Interface variants of a nanobody against a zinc-ribbon domain protein

The target is a zinc-ribbon domain containing protein from a Xanthomonadales bacterium.

Target sequence: MATRPHGSAVCNPAALAPSNSYSVPAFVTRGWYEDLPFCCKDCGAEEIWRATQQKWWYEVAKGDVATTAVRCRLCRRRERDRQRRERERSLAGQWAKAQRQGQA

Starting nanobody, numbered sequentially along the chain: EVQLQASGGGLVQPGGSLRLSCAASGIASSIIITSWYRQAPGKQREVVATITSEGQIAVQDSVEGRFTISRDMAKNTVYLQMNSLKPEDTAVYFCNALVFEGGFVWYWGQGTQVTVSS

Predicted complex (target, then binder):
């Protein structure tokens, strides 16, 4: 049993998003967030997901408690931009198809 | 289902002490976290201290060293010992239980007023 370590951030349980029934994440069972080292899955950069960033993600952004950081900031931005461009291209194609059928 | 009864609030001078109690009844064995929250007038409710079913304790920075959370497992009661009280600690205090029962379920106790005034 331990008290919250220096440099950690207190978890506000009432601010968490509703959870899936399969498991309880470690930060919930201990009651705080700690800096979490990870390697970016895209570029391999060694990163730290800070305790305060986790607190914001789970409590403010209402991120799913089963999710975790897997991409560095740069690769995350690149993936969002790629997805946005693909959605825009798909939507434009839908409009072009609708105009040819115009008649639809 | 869990029911929570919070008590122990009152009027106290700066530097004084109070002990709040949060007694749990019902299916208390499914509680993951018992927490004390407070809400001062015009402010958002904030978590003050938590104790988990595994005995892990977290206390908010602004009250660290002054407030202590503890549990009496035989009575299913969680305590908040508040020492060196300041006027800024004036608030309604609430206890909350996070329960894991096919997902997260939250139960709130009634508030208890703590007033720190000279």
């Amino acid at each position: 049993m331990a008290t919250r370590p220096h440099g950690s951030a207190v978890c506000n349980p009432a601010a968490l998003a509703p959870s899936n029934s399969y498991s309880v994440p470690a930060f919930v069972t201990r009651g705080w967030y700690e800096d979490l080292p990870f390697c970016c899955k895209d570029c391999g950069a060694e990163e730290i997901w800070r305790a305060t960033q986790q607190k914001w993600w789970y409590e403010v952004a209402k991120g799913d408690v089963a999710t975790t950081a897997v991409r560095c900031r740069l690769c995350r931005r690149r993936e969002r931009d790629r997805q946005r461009r693909e959605r825009e291209r798909s939507l434009a194609g839908q409009w072009a198809k609708a105009q040819r059928q115009g008649q639809a | 289902e869990v029911q929570l009864q919070a008590s122990g609030g009152g009027l106290v001078q700066p530097g004084g002490s109070l002990r709040l109690s949060c007694a749990a009844s019902g299916i208390a064995s499914s509680i993951i976290i018992t927490s004390w929250y407070r809400q001062a007038p015009g402010k958002q409710r904030e978590v003050v201290a938590t104790i988990t079913s595994e005995g892990q304790i977290a206390v908010q920075d602004s009250v660290e060293g002054r407030f202590t959370i503890s549990r009496d497992m035989a009575k299913n009661t969680v305590y908040l010992q508040m020492n060196s009280l300041k006027p800024e600690d004036t608030a309604v205090y609430f206890c909350n239980a996070l329960v894991f029962e096919g997902g997260f379920v939250w139960y709130w106790g009634q508030g208890t007023q703590v007033t720190v005034s000279s």

Every structure and effect reported here is computed by a predictive model rather than measured.

The first mutant of the binder combines Ile33Trp, Gln56Glu and Ile57Tyr, and for binding the set is predicted to be severely detrimental. In the starting design, which serves as the template, Ile33 in CDR1 lies against target Pro13 and Val28. In CDR2, Gln56 rests on target Arg30 and Trp32, and the Ile57 backbone pairs with target Ala2 and Arg4. The mutant cannot be placed reliably. Crowding by the two aromatic side chains is plausible, but no replacement is isolated.

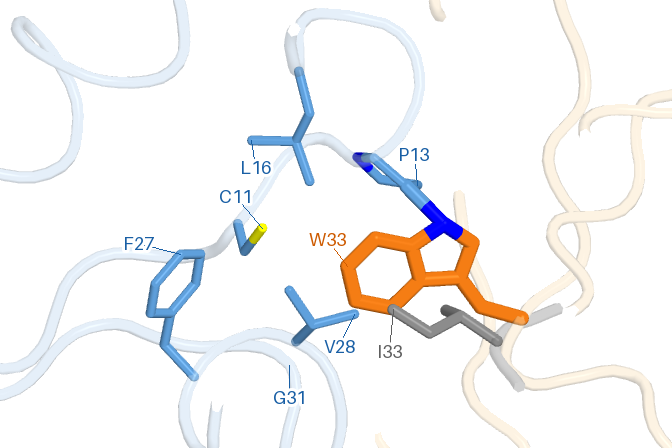
Ile33Trp near target Pro13 and Val28, with the old side chain gray, the new one orange and target residues blue. In every panel, a dashed line is a polar contact in that particular model; only those that persist from model to model count as bonds in the text.

With Gln56Leu applied, modelled binding is enhanced. Leucine keeps the contacts with target Arg30 and Trp32 and adds target Ala2, while binder Phe104 gains a backbone hydrogen bond to target Ser19. A nonpolar side chain probably suits the tryptophan ring and the aliphatic stem of arginine better than an amide does. This mutant becomes the template.

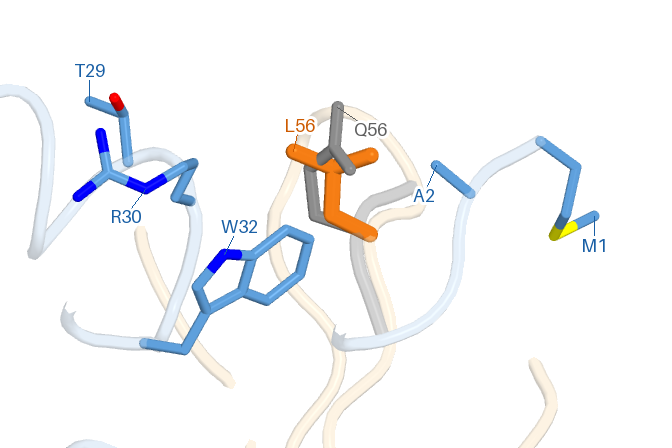
Gln56Leu beside target Ala2, Arg30 and Trp32.

The mutant carrying Ile57Val and Phe104Asn is predicted to perform far worse than the template. Phe104, in CDR3, sits among target Leu16, Ser19, Val28 and Val65, a largely hydrophobic patch that a small amide would presumably cover poorly. No dependable complex emerges, and this comparison cannot separate the two replacements.

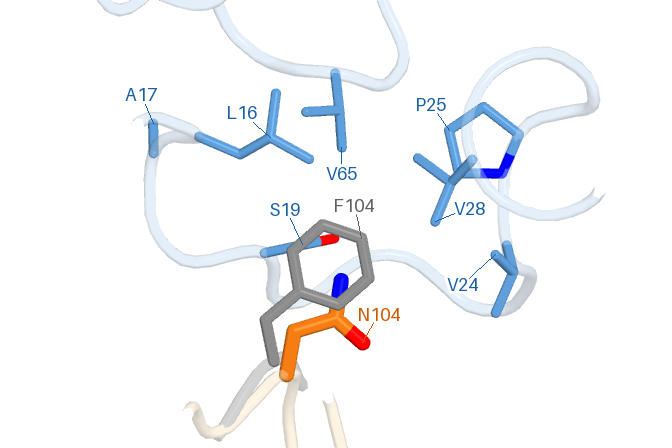
Phe104Asn overlaid on the template's pose, with target Leu16, Val28 and Val65.

As a variant of the template, Phe104Met is expected to be a much weaker binder. Its position on the target is uncertain. Since methionine is also nonpolar, the patch around target Val28 and Val65 seems to need the broad, rigid ring as well as hydrophobicity.

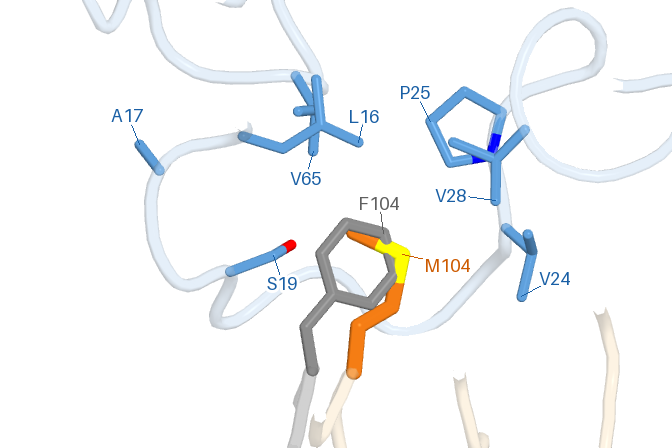
Phe104Met among target Leu16, Ser19, Val28 and Val65.

The computed binding call for Ala28Thr, Gly55Asp and Phe100Leu together is a gain. Binder position 28 makes no lasting contact in either form, position 55 only grazes target Met1 and Ala2, and Leu100 meets target Tyr22 and Val24 as phenylalanine does. The contacts therefore leave the gain unexplained. All three replacements enter the template.

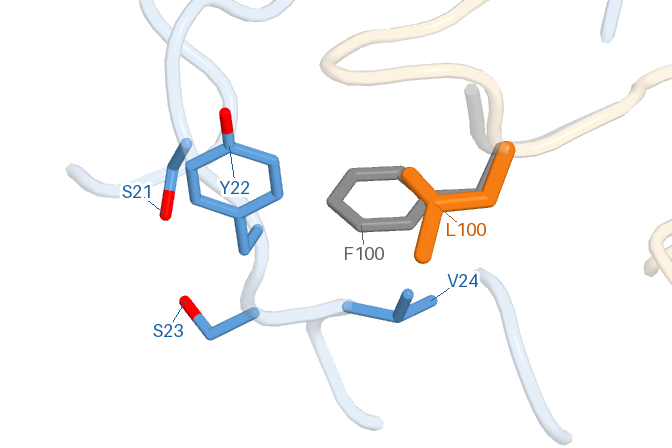
Phe100Leu next to target Tyr22 and Val24.

Ile32Tyr is predicted to render the binder far less potent at binding than the template. Ile32, in CDR1, leans on target Val24, and with tyrosine there the model finds no convincing arrangement. The longer, polar-tipped ring may not fit a space suited to a compact aliphatic group.

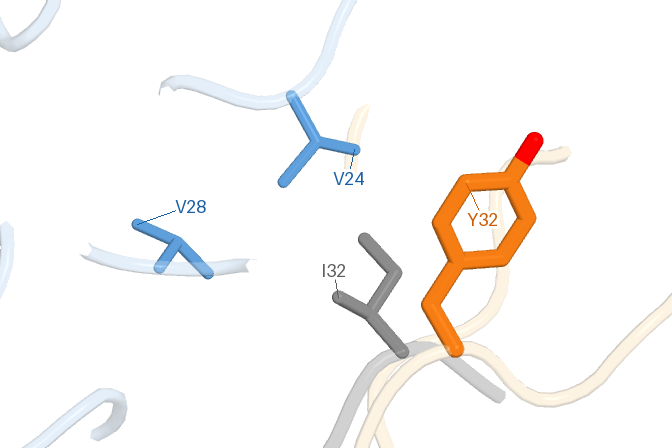
Ile32Tyr with target Val24 and Val28.

As far as predicted binding goes, combining Ile33Pro, Ile57Thr and Gly102Ala is highly detrimental. The bound geometry is unresolved. Proline could distort the strand facing target Pro13 and Val28, and threonine offers less nonpolar surface to target Met1 and Thr3. Binder Gly102 only skims the target, though its flexibility may matter.

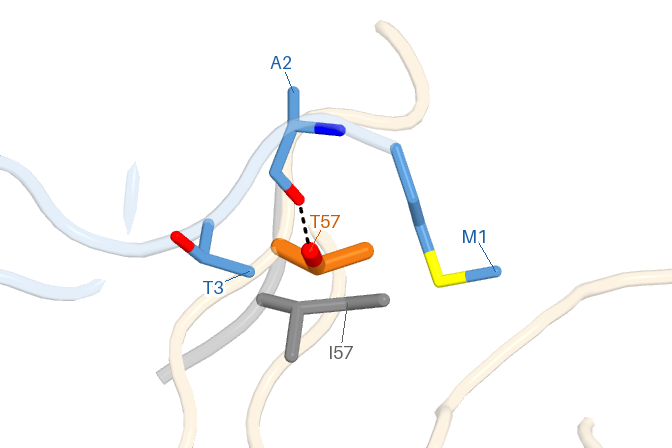
Ile57Thr alongside target Met1, Ala2 and Thr3.

With Thr52Asn and Leu56Tyr applied, binding is expected to improve. Asn52 retains the hydrogen bond to the target Thr29 backbone but gives up threonine's packing on target Thr29 and Arg30. Tyr56 covers target Ala2, Arg30 and Trp32 as leucine does, and its ring may lie better against the flat arginine and tryptophan groups. Nearby, Ile32 gains target Val28 and Thr29 and Asp55 gains target Met1, while binder Ile33, Ile57 and Ala58 shed some packing. The credit belongs to the pair, which joins the template.

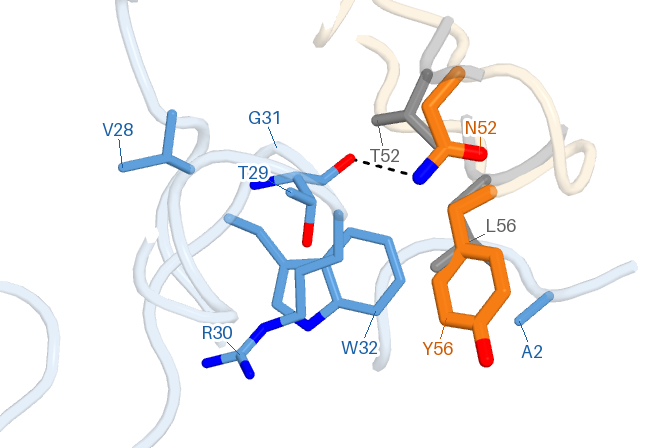
Leu56Tyr and Thr52Asn with target Ala2, Thr29, Arg30 and Trp32.

The Gly102Phe and Trp106Phe mutant performs worse than the template in the prediction. Trp106, in CDR3, hydrogen bonds to the target Pro13 backbone and spans target Pro13, Ala14, Leu16 and Pro18. Phenylalanine, smaller and lacking the indole NH, keeps only the packing on target Pro13 and Ala14. A new contact between Phe102 and target Tyr22 apparently fails to compensate.

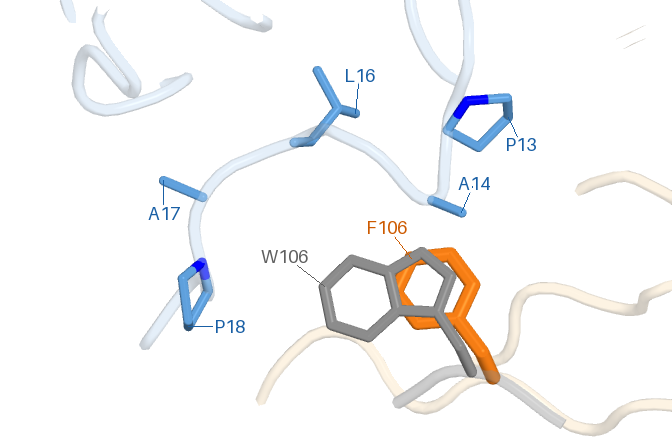
Trp106Phe beside target Pro13, Ala14, Leu16 and Pro18.

A mutant with Ser35Gly and Leu100Phe is modelled as a much weaker binder. The nanobody shifts: position 100 leaves target Tyr22 and Val24, binder Ile32 and Ile33 lose packing, and framework residues gain contacts with target Val10, Asn12 and Pro13. Earlier templates accommodate Phe100, so glycine loosening the binder strand at position 35 is a possible cause, though it is not tested alone.

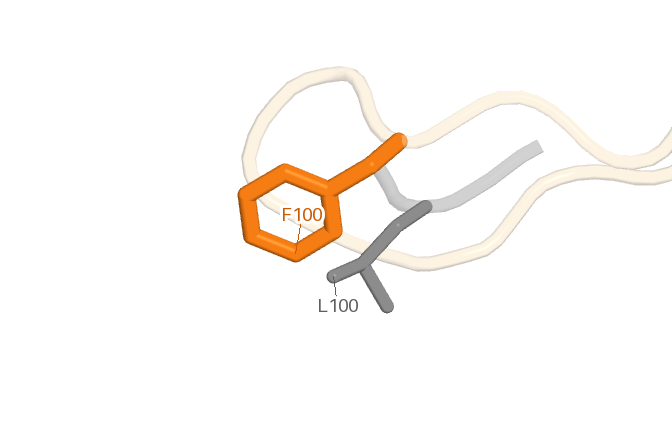
Leu100Phe, with the template overlaid on the mutant's pose.

The computed call for Ile32Arg, Glu54Gln and Tyr56Lys is a large loss of binding. No trustworthy placement results. Arginine puts a charge where Ile32 meets target Val24, Val28 and Thr29, and lysine trades a ring for a positive charge beside target Arg30. Either could be costly, whereas Glu54 merely brushes target Met1.

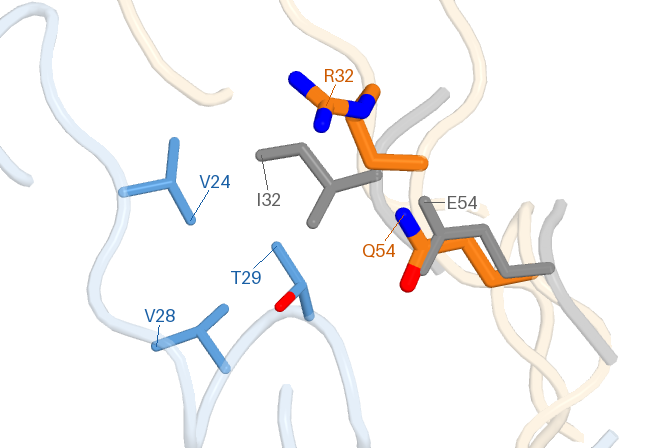
Ile32Arg and Glu54Gln overlaid on the template's pose, with target Val24, Val28 and Thr29.

Together, Ile33Asp, Tyr56Glu and Leu100Ile are expected to make the binder far less potent. The model settles on no clear complex. Burying aspartate against target Pro13 is probably unfavorable, and the branching of Ile100 may fit target Tyr22 and Val24 poorly. Any attraction between Glu56 and target Arg30 is insufficient to rescue the combination.

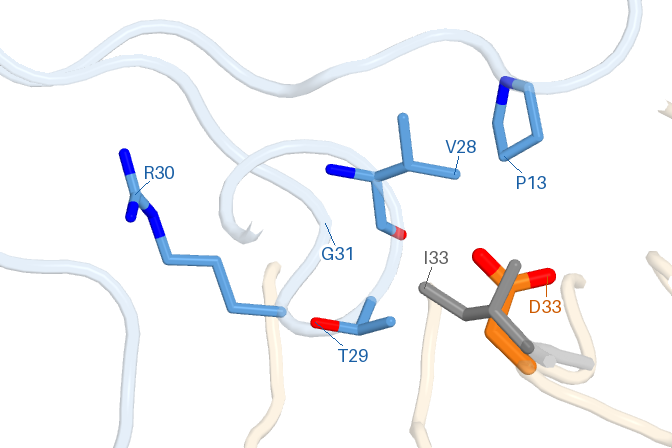
Ile33Asp overlaid on the template's pose, with target Pro13, Val28 and Thr29.

For predicted binding, Thr50Ser with Ile57Val is about neutral. Ser50 loses threonine's contact with target Pro13, while Val57 preserves the backbone hydrogen bonds to target Ala2 and Arg4. This tolerance of valine suggests that Phe104Asn drives the loss in the earlier mutant containing Ile57Val. The template is unchanged.

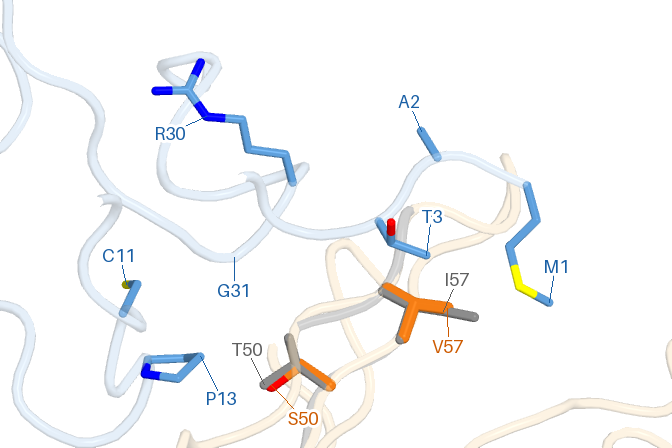
Ile57Val and Thr50Ser with target Ala2, Thr3 and Pro13.

With Phe104Glu applied, modelled binding is sharply reduced. In the template the ring lies against target Ser19, Val28 and Val65, whereas the mutant has no well-defined position. Glutamate probably leaves the valines poorly covered, and these residues offer no opposite charge to offset its burial.

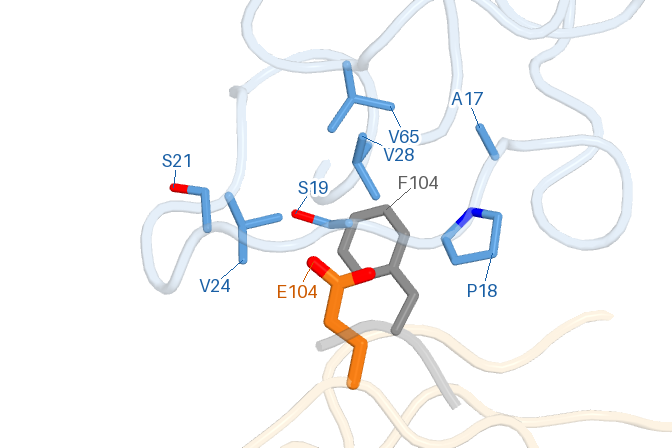
Phe104Glu overlaid on the template's pose, with target Ser19, Val28 and Val65.

The Val59Tyr mutant is predicted to perform about on par with the template. At this CDR2 position, both residues hydrogen bond to target Arg4 through their backbone, which probably explains why the side chain matters little. The replacement is not carried forward.

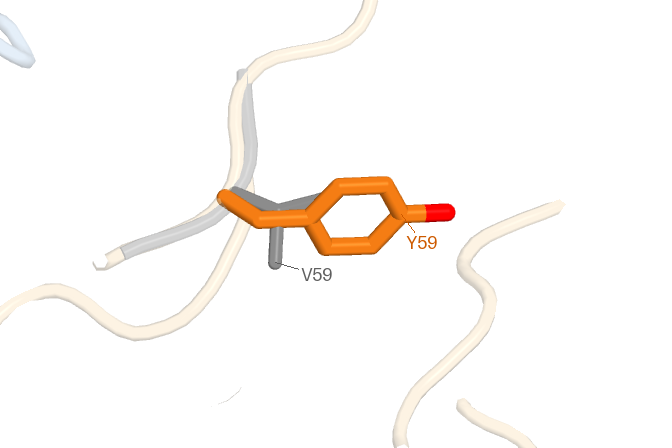
Val59Tyr, with no target residue near enough to be drawn.

The mutant bearing Asn52Ser, Ile57Thr and Trp106Asp is expected to be a far weaker binder than the template. Ser52 still bonds to the target Thr29 backbone, but Thr57 loses the pairing with target Ala2 and Arg4. Asp106 retains only target Ala14, forfeiting tryptophan's hydrogen bond and broad nonpolar cover. Weakening both regions at once may account for the size of the loss.

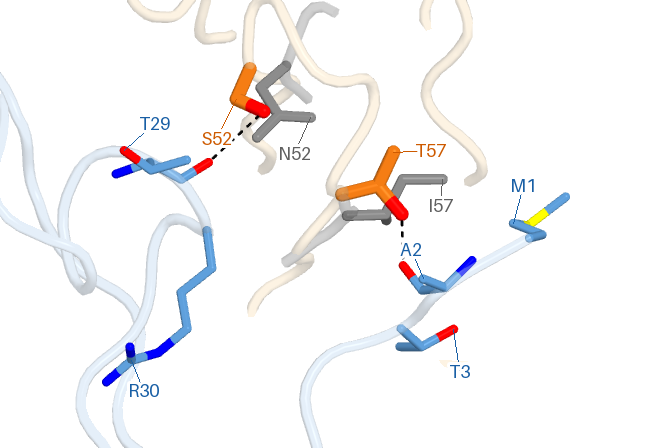
Ile57Thr and Asn52Ser with target Ala2, Thr3 and Thr29.

The computed binding call for Ile33Val with Phe104Leu is a loss. Val33 touches target Thr29 instead of Pro13. Leu104 keeps target Ser19 and Val65 but exchanges target Val28 for Leu16, and binder Ile32 loses target Val24 and Val28. The two smaller side chains may fill this nonpolar region less well, though their effects cannot be separated.

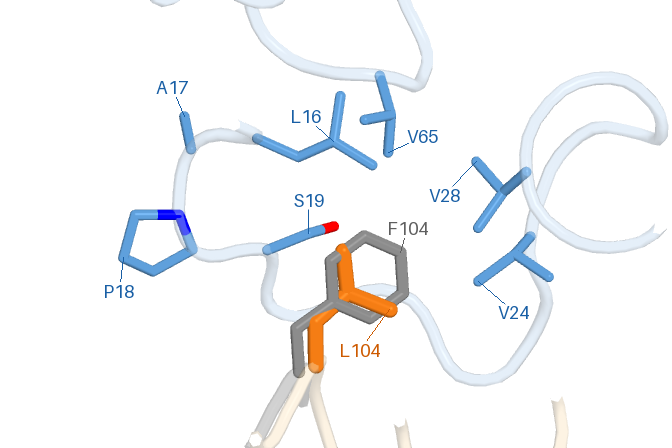
Phe104Leu among target Leu16, Ser19, Val28 and Val65.

The best design overall is the last template, which differs from the start by Ala28Thr, Thr52Asn, Gly55Asp, Gln56Tyr and Phe100Leu. It ranks far above the start in predicted binding, and its interface is modelled with confidence.

Final sequence: EVQLQASGGGLVQPGGSLRLSCAASGITSSIIITSWYRQAPGKQREVVATINSEDYIAVQDSVEGRFTISRDMAKNTVYLQMNSLKPEDTAVYFCNALVLEGGFVWYWGQGTQVTVSS

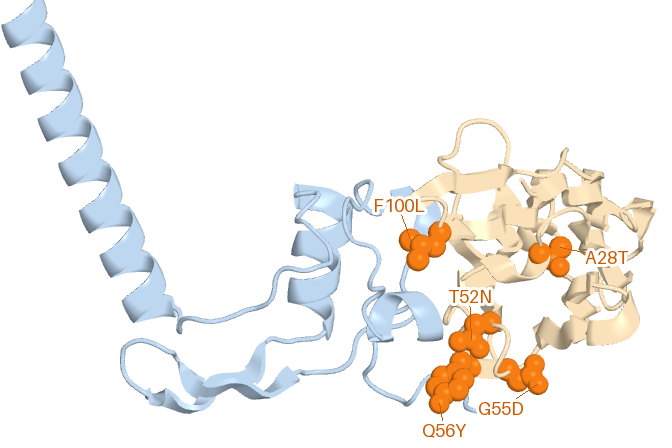
The final complex, with the target pale blue, the binder pale orange and the side chains that differ from the start as orange spheres.

Against this target, the predictions favor two aromatic anchors in CDR3: Phe104 on target Val28 and Val65, and Trp106 across target Pro13, Ala14, Leu16 and Pro18. Aliphatic residues complete the nonpolar face, with Ile32 on target Val24 and Val28, Ile33 on target Pro13, and Leu100 on target Tyr22 and Val24. In CDR2, position 56 favors leucine or tyrosine against target Arg30 and Trp32, Asn52 bonds to the target Thr29 backbone, and isoleucine or valine at 57 maintains the backbone pairing with target Ala2 and Arg4. Framework Tyr37 hydrogen bonds to target Asn12 and Asp61 forms a salt bridge with target Arg4, though neither is varied. Binder positions 50 and 59 tolerate the replacements tried. The predictions disfavor losing the ring at 104 and placing tyrosine at 32. On the weaker evidence of combined replacements, they also disfavor shrinking Trp106, threonine at 57, glycine at 35, and charges at 32, 33 or 56.